Interviewer: Our target is a Transposase IS200-like domain-containing protein from Brumimicrobium, and the binder is a 67-residue minibinder. The two sequences are:
Target: MKNSKLPQRKNIRLEGYDYGSSGYYFVTINSREFRHTFGSIENKVMYLSPLGEIIVEEWEFTGELRQNVKLHEYVVMPDHFHAIIEIRYSRNKNNIPGEFKASKHTLSSIIRAFKASVTKRNIKMNPGDTKSVWHNRFHDRIIRNNRELQNKKRYVLNNVKDWKG
Starting binder: MSEYDLLRELSILRVRMFESGDTSKFSSLSPETREALVKTGEKMLKEGQIQGEEKKEKYKEVIERLK

In silico complex, binder last:
């Protein structure tokens, strides 16, 4: 059974941009020491901590800040954050017809800025806590087709309901 | 405050009011901030950025309260 192609962002014209392929990424960022600092789940409902609320706010801002970024489904879990992020690329900068490069450096810089902003706001809110709120690394996976995209969306949307504690 | 910081603060207000439902700060918003939030919310609805009928209705409700 085959679903439709990925969202048709390639066909959306923005003033000043060429149409091109998009990179879809599934991202996982864990809390420091896997502590449940982002909130708690009670009766299959996620209740965000103040830090969890900062995560939502900074993630939403990431999508507003960067015109080449579109946010898809995401979830804040007590000890980790999952997101699907679409990064669009412009061919104009390469000036080479038909050539595109998916840029992991672009994703890494986006995630690093997001993580830093969250930690900075948490430190401001909790002056006695100067450490990063995150585990050292994040995990990402290129989503290669519509089936994978749908599977990751379903996983994200069900994550709270399926939380094992 | 830099333009970047202003954009962040406006984004935070949007998330709190439109996504989280926290409208406790309505009366303290300047007319300029209310107008900016309304324009942002209306643009997001018009451009199809809001998925789901319940969420769309929530956005429309908040927009009307800001006006």
């Amino acid at each position: 059974m085959k679903n439709s192609k990925l969202p048709q962002r390639k066909n959306i014209r923005l003033e000043g941009y060429d149409y091109g392929s998009s990179g879809y990424y599934f991202v996982t960022i864990n809390s420091r020491e896997f502590r449940h600092t982002f909130g708690s789940i009670e009766n299959k409902v996620m209740y965000l901590s103040p830090l969890g609320e900062i995560i939502v706010e900074e993630w939403e801002f990431t999508g507003e800040l960067r015109q080449n970024v579109k946010l898809h489904e995401y979830v804040v879990m007590p000890d980790h954050f999952h997101a699907i992020i679409e990064i669009r690329y412009s061919r104009n900068k390469n000036n080479i017809p038909g050539e595109f490069k998916a840029s992991k450096h672009t994703l890494s810089s986006i995630i690093r800025a997001f993580k830093a902003s969250v930690t900075k706001r948490n430190i401001k809110m909790n002056p006695g806590d100067t450490k990063s709120v995150w585990h050292n690394r994040f995990h990402d996976r290129i989503i290669r087709n519509n089936r994978e995209l749908q599977n990751k969306k379903r996983y994200v949307l069900n994550n709270v309901k399926d939380w094992k504690g | 405050m830099s333009e970047y910081d202003l954009l962040r603060e406006l984004s935070i207000l949007r998330v709190r009011m439109f996504e989280s439902g926290d409208t406790s700060k309505f009366s303290s918003l300047s007319p300029e901030t209310r107008e900016a939030l309304v324009k942002t919310g209306e643009k997001m609805l018009k451009e199809g950025q809001i998925q789901g009928e319940e969420k769309k209705e929530k956005y429309k409700e908040v927009i009307e309260r800001l006006k």
How does the starting design sit?

Designer: Its first helix lies along an acidic target helix. Binder Tyr4 and Leu7 rest on target Phe61. Arg8 pairs with target Glu58, Arg14 with Glu60 and Glu64, and Arg16 with Glu57. Ser11 touches Phe61 and Glu64, while Ile12 and Val15 lie against Glu57. Two spots look less comfortable: Arg16 is near the target's Arg121, and Glu19 is near its Glu60. All of this, including every verdict on binding below, comes from computation, not from experiment. The starting design is the first baseline.

Interviewer: The first candidate is Arg16Glu. What does it change?

Designer: It reverses the charge of a binder residue that forms a salt bridge with target Glu57 and sits near Arg121. The candidate is expected to be a far weaker binder, so the baseline stays. The model finds no dependable placement for it. A likely reason is repulsion between the new acid and Glu57.

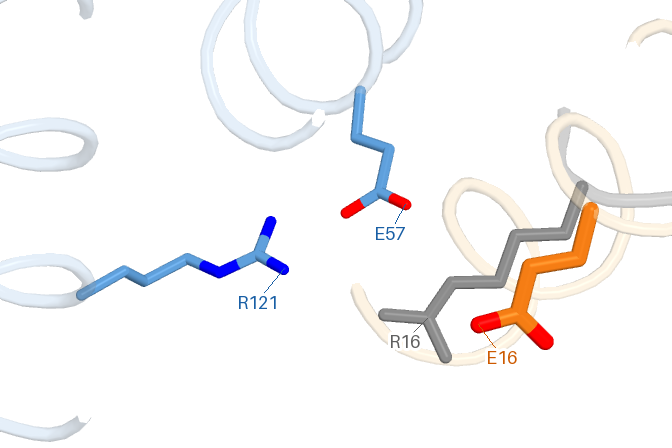
Arg16Glu laid onto the earlier pose, with the old side chain in gray, the new one in orange and target residues Glu57 and Arg121 in blue. In every panel, a dashed line is a polar contact in that particular model; the discussion ignores those that don't recur across predictions.

Interviewer: Next is Arg8Phe, charge swapped for an aromatic ring.

Designer: Arg8 pairs with target Glu58, lies against Phe61 and hydrogen-bonds to Ser117. With Phe there, the candidate badly underperforms the baseline in silico and is dropped. No trustworthy pose emerges. Phe could suit Phe61, but it cannot answer the charge of Glu58, which is probably the larger loss.

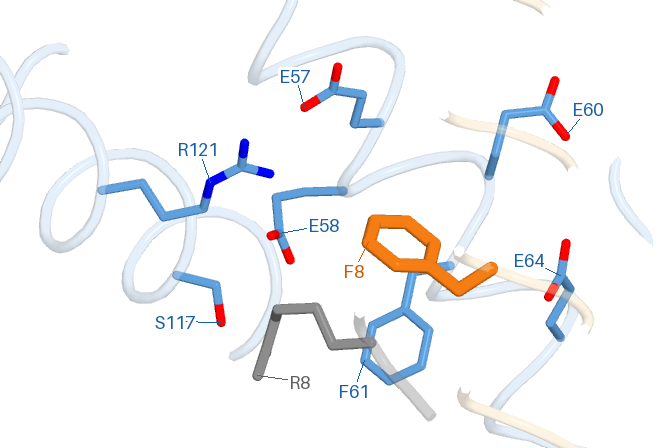
Arg8Phe laid onto the earlier pose, with target residues Glu57, Glu58, Phe61, Glu64, Ser117 and Arg121.

Interviewer: What about Ser20Arg, further along the same helix?

Designer: Ser20 has no lasting contact with the target. The replacement is predicted to bind more tightly, and it becomes the new baseline. Arg20 forms a salt bridge with target Glu57, hydrogen-bonds to the backbone of Glu53 and rests against both residues, as the whole pose shifts. A long, positive side chain plausibly suits this acidic stretch.

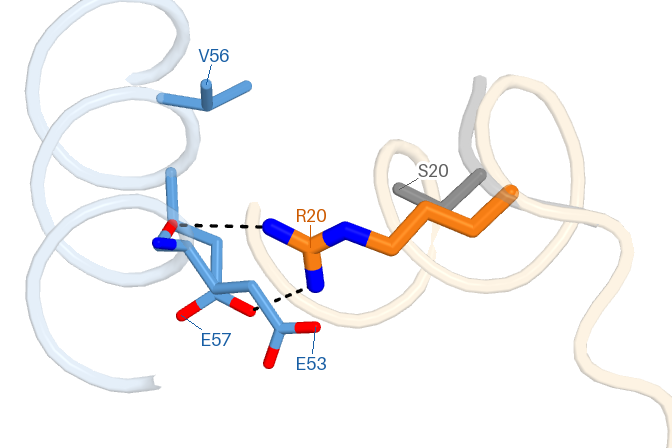
Ser20Arg beside target residues Glu53, Val56 and Glu57.

Interviewer: Leu7Lys puts a charge where there was a greasy side chain. How does it do?

Designer: In this baseline, Leu7 only grazes target Phe61. The candidate performs about level with the baseline in silico, so it isn't adopted. Lys7 makes slight contact with Phe61, Glu64 and Leu65, and the shifted pose brings Arg8 near the target's Arg121. Weak contacts before and after may explain the small effect.

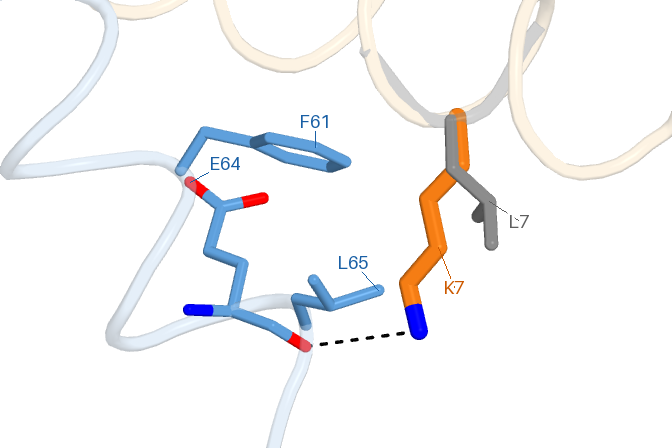
Leu7Lys beside target residues Phe61, Glu64 and Leu65.

Interviewer: And Ile12Met?

Designer: Ile12 lies against target Glu57. The Met version outperforms the baseline in silico and takes its place. Met12 touches both Glu57 and Phe61. The pose also moves, so that Leu7 rests on Phe61 and Arg20 pairs with Glu53, although Arg8 comes near Arg121. Met's longer, more flexible side chain may help it reach Phe61.

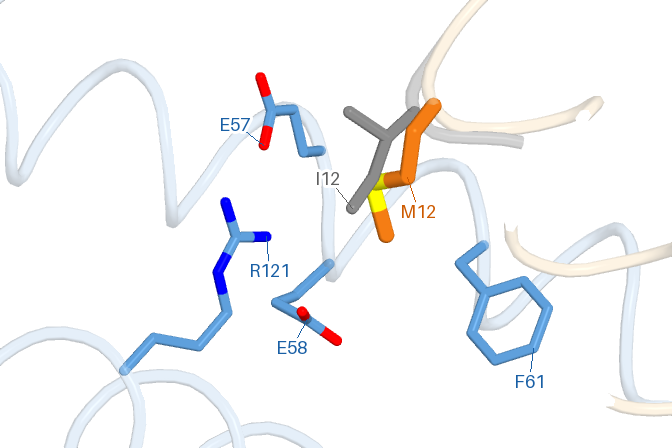
Ile12Met beside target residues Glu57, Glu58, Phe61 and Arg121.

Interviewer: Then Arg14Met, which exchanges a charge for a neutral side chain.

Designer: Arg14 forms salt bridges with target Glu60 and Glu64. Its replacement makes a far poorer predicted binder, and the baseline is unchanged. The binder no longer has a convincing placement. Met has no charge to offer the two glutamates, which probably accounts for the drop.

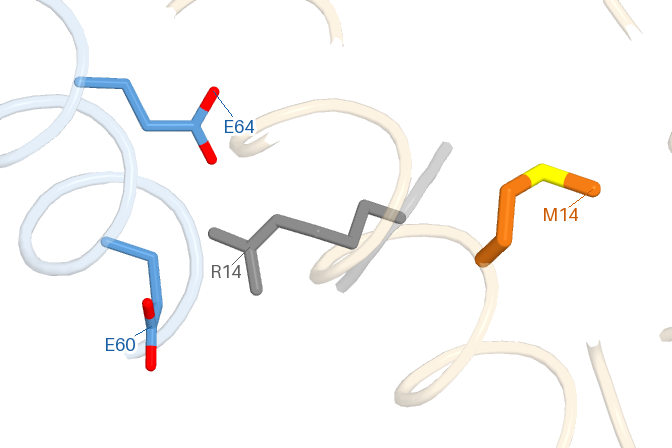
Arg14Met laid onto the earlier pose, with target residues Glu60 and Glu64.

Interviewer: The following candidate has two replacements, Tyr4Leu and Leu7Tyr, so the two side chains trade places.

Designer: Tyr4 rests on target Phe61 and Leu65, and Leu7 on Phe61. Together, the replacements are expected to give a much weaker binder, so neither is kept. The predicted pose is unreliable. The arrangement of these side chains seems to matter, not just their presence, but the pair can't tell us which change does the harm.

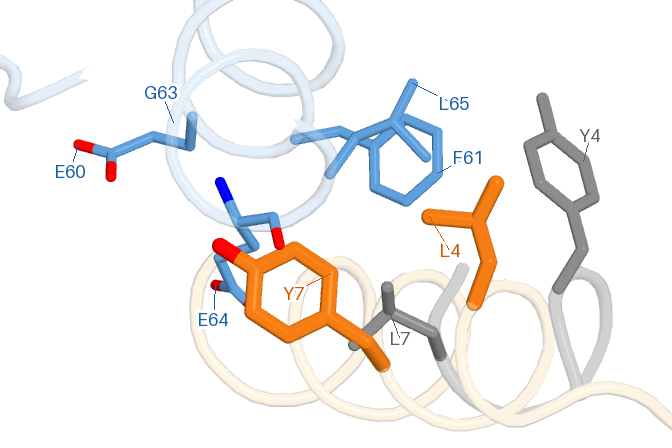
Tyr4Leu and Leu7Tyr laid onto the earlier pose, with target residues Glu60, Phe61, Gly63, Glu64 and Leu65.

Interviewer: Lys67Gln alters the binder's last residue. Does that register?

Designer: Lys67 has no steady contact with the target. The candidate is predicted to bind about as tightly as the baseline, which remains in place. Gln67 makes no steady contact either, so a neutral result is unsurprising.

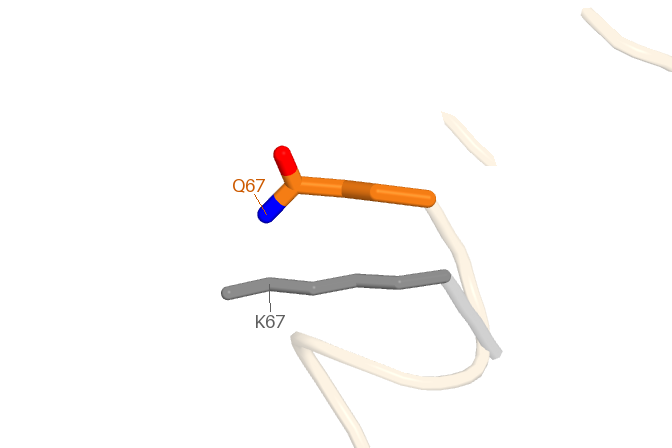
Lys67Gln at the end of the binder, with no target residue close enough to be drawn.

Interviewer: Now another pair: Arg16Gln with Glu19Lys.

Designer: Arg16 pairs with target Glu57 but sits near Arg121, while Glu19 has no steady contact in this baseline. The double replacement is a better predicted binder and becomes the baseline. Gln16 hydrogen-bonds to Glu57, and Lys19 forms a salt bridge with Glu60. The pose shifts, bringing binder Gln49 and Gln51 into hydrogen bonds with target Gln67, and Lys55 against Glu64. Lys19's charge suits Glu60, but the two contributions can't be separated.

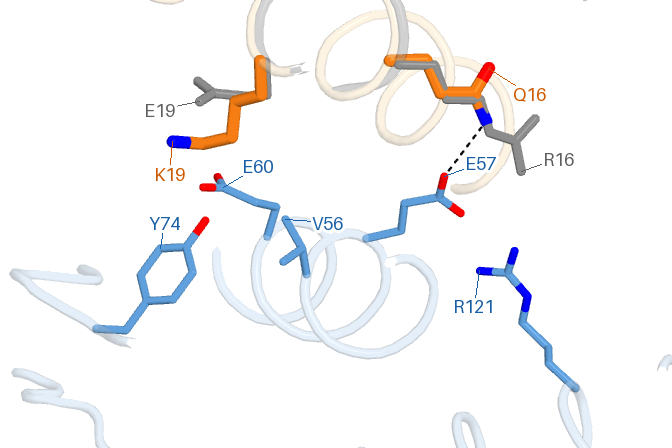
Arg16Gln and Glu19Lys beside target residues Val56, Glu57, Glu60, Tyr74 and Arg121.

Interviewer: Position 8 returns with Arg8Thr, a small polar residue this time.

Designer: Arg8 still pairs with target Glu58 and lies on Phe61, close to Arg121. The candidate falls far short of the baseline in silico and goes no further. Again, no reliable pose results. Thr, like Phe, lacks the positive charge that answers Glu58, a plausible shared cause.

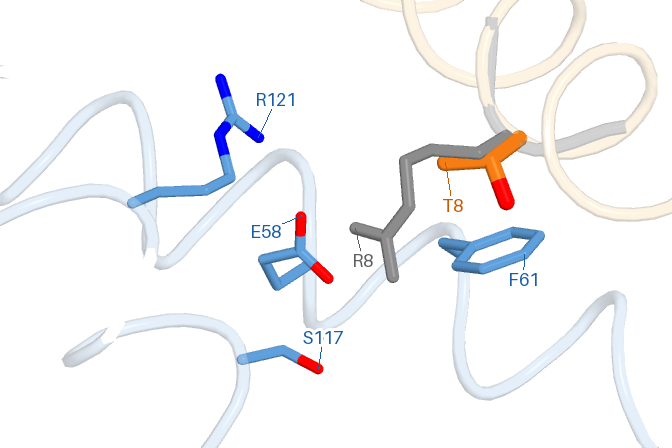
Arg8Thr laid onto the earlier pose, with target residues Glu58, Phe61, Ser117 and Arg121.

Interviewer: Gln51Asp moves to a binder loop. What happens there?

Designer: Gln51 hydrogen-bonds to the backbone of target Gln67. The replacement is neither a clearly stronger nor a clearly weaker predicted binder, and the baseline stands. Asp51 forms a salt bridge with target Arg88, but Gln49's hydrogen bond to Gln67 and Lys55's contact with Glu64 disappear. The gain and losses may roughly cancel.

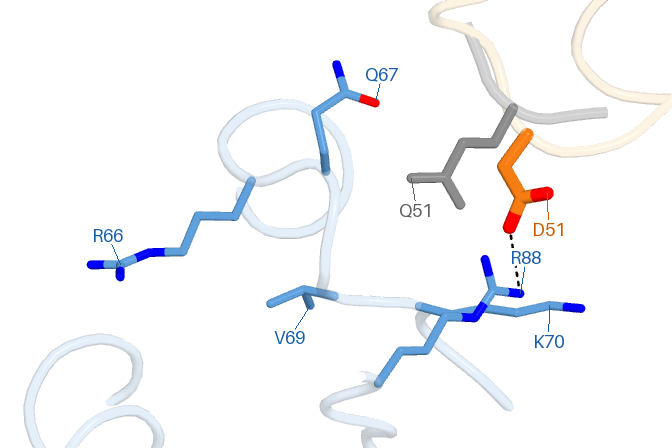
Gln51Asp beside target residues Arg66, Gln67, Val69, Lys70 and Arg88.

Interviewer: Met12Ile would restore the original side chain at position 12. Does that make sense now?

Designer: Met12 touches target Glu57 and Arg121 in this baseline. With Ile back, the candidate is expected to be a stronger binder, and it is carried forward. Ile12 keeps only the contact with Glu57, while Arg8 is no longer crowded against Arg121. The contacts don't clearly explain the gain. Since Met was favored earlier, the best choice here probably depends on the surrounding residues.

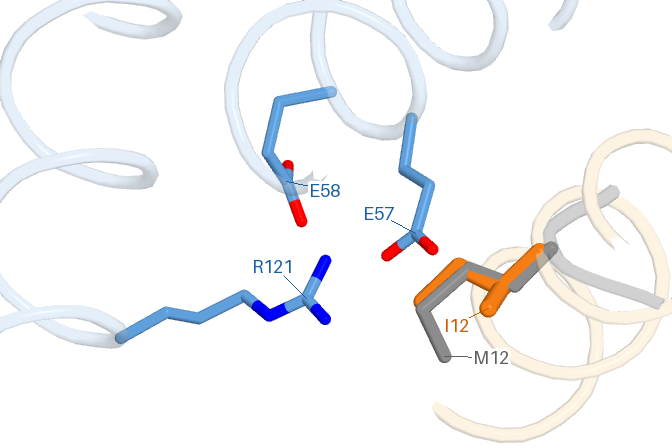
Met12Ile beside target residues Glu57, Glu58 and Arg121.

Interviewer: Val15Glu, then: an acid in place of a small hydrophobic residue.

Designer: Val15 nestles against target Glu57 and Glu60. The Glu version is predicted to bind far more weakly, leaving the baseline as it was. Its pose can't be trusted. A negative charge beside two glutamates likely brings repulsion.

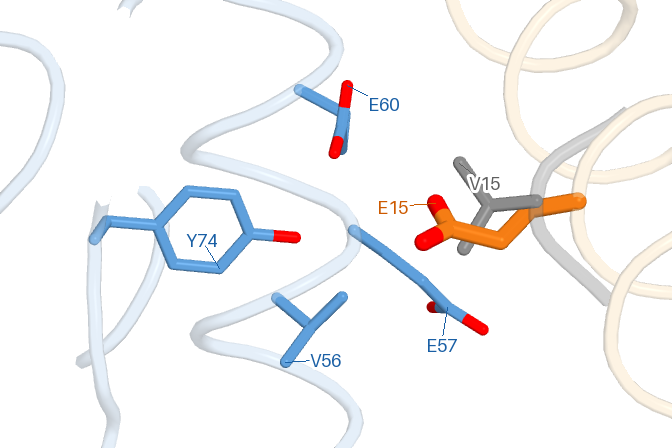
Val15Glu beside target residues Val56, Glu57, Glu60 and Tyr74.

Interviewer: The same position takes the opposite charge in the next candidate, Val15Arg, combined with Arg20Met.

Designer: Val15 touches Glu57 and Glu60, while Arg20 pairs with Glu57 and lies against Glu53. The combination underperforms the baseline in silico, so it is set aside. Arg15 gains a salt bridge with Glu53 and contact with Val56, but Met20 hardly meets the target, and both Arg14's bridge to Glu60 and Gln16's hydrogen bond to Glu57 are lost. Those losses may outweigh the gain, though neither replacement can be blamed alone.

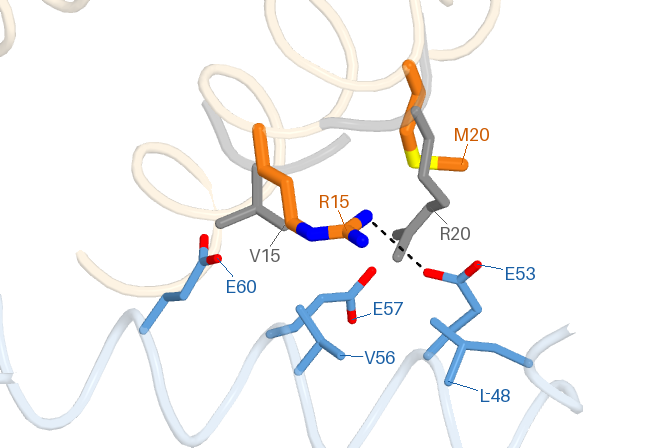
Val15Arg and Arg20Met beside target residues Leu48, Glu53, Val56, Glu57 and Glu60.

Interviewer: Arg8Lys keeps the positive charge at position 8. How does it compare?

Designer: Arg8 pairs with target Glu58 and rests on Phe61. The candidate matches the baseline closely in silico, without displacing it. Lys8 makes the same two contacts, consistent with positive charge being what counts here.

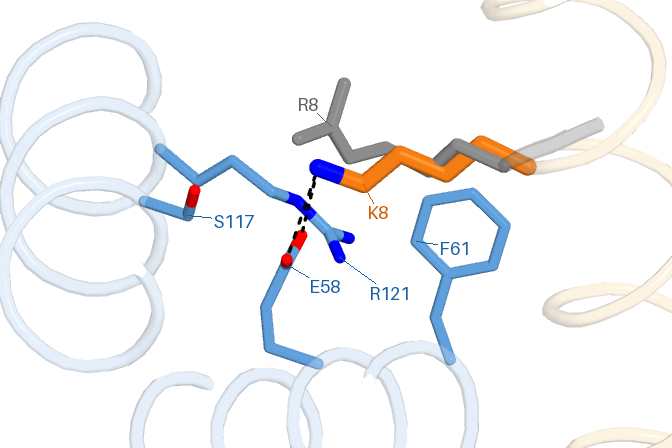
Arg8Lys beside target residues Glu58, Phe61, Ser117 and Arg121.

Interviewer: And Gln49Glu, in the loop?

Designer: Gln49 uses its backbone to hydrogen-bond with target Gln67. The replacement leaves predicted binding roughly unchanged, so the baseline holds. Glu49 rests against Gln67 instead, and Arg14 loses its bridge to Glu60. Why that loss costs so little isn't clear from the contacts.

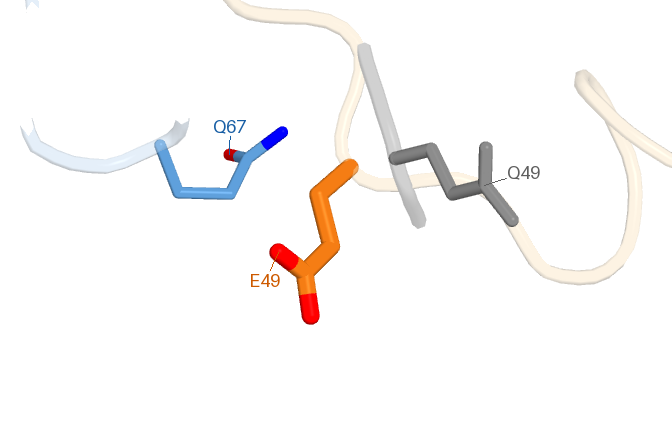
Gln49Glu beside target residue Gln67.

Interviewer: Finally, Ser11Ile enlarges a small residue in the middle of the helix.

Designer: Ser11 sits against target Phe61. The bulkier version is expected to be a much weaker binder and is rejected. Yet Ile11 touches Glu60, Phe61 and Glu64, and Leu7 regains Phe61. More contact with a poorer prediction is something this contact picture doesn't explain.

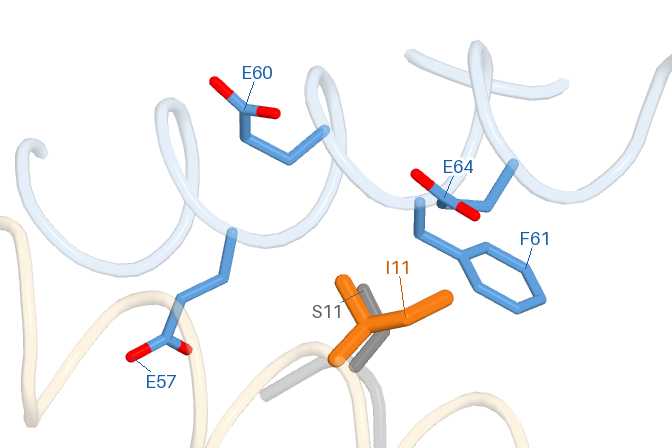
Ser11Ile beside target residues Glu57, Glu60, Phe61 and Glu64.

Interviewer: Which design ends up as the overall best?

Designer: The baseline set by Met12Ile. It differs from the start by Arg16Gln, Glu19Lys and Ser20Arg, and is predicted to bind far more tightly than the starting design.
Final binder: MSEYDLLRELSILRVQMFKRGDTSKFSSLSPETREALVKTGEKMLKEGQIQGEEKKEKYKEVIERLK

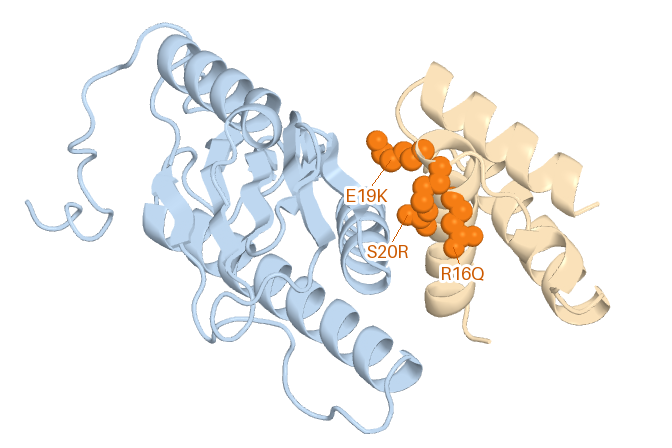
The whole final complex, with the target in pale blue, the binder in pale orange and the side chains that differ from the start as orange spheres.

Interviewer: So what does this target want from a binder?

Designer: The predictions favor a helix that answers the target's acidic face with well-placed positive charge. Position 8 needs Arg or Lys for Glu58; Phe and Thr both fail there in the model. Arg14 faces Glu60 and Glu64, and neutral Met is a poor substitute. Arg20 reaches Glu53 and Glu57, and its arrival is favored on its own. Lys19 suits Glu60, though its benefit is tested only alongside Gln16. At position 16, Glu is strongly disfavored, while Gln can hydrogen-bond to Glu57.

Between those charges, the predictions favor keeping Val15 and Ser11. Glu at 15 is strongly disfavored, Arg there is tested only with the loss of Arg20, and Ile at 11 is a large step down. Position 12 accepts Ile or Met, depending on context. Tyr4 and Leu7 shouldn't be exchanged, although Leu7 alone tolerates Lys. The replacements tried at 49, 51 and 67 matter little. Above all, avoid adding acids opposite the target's glutamates, and don't assume that more contact means better predicted binding.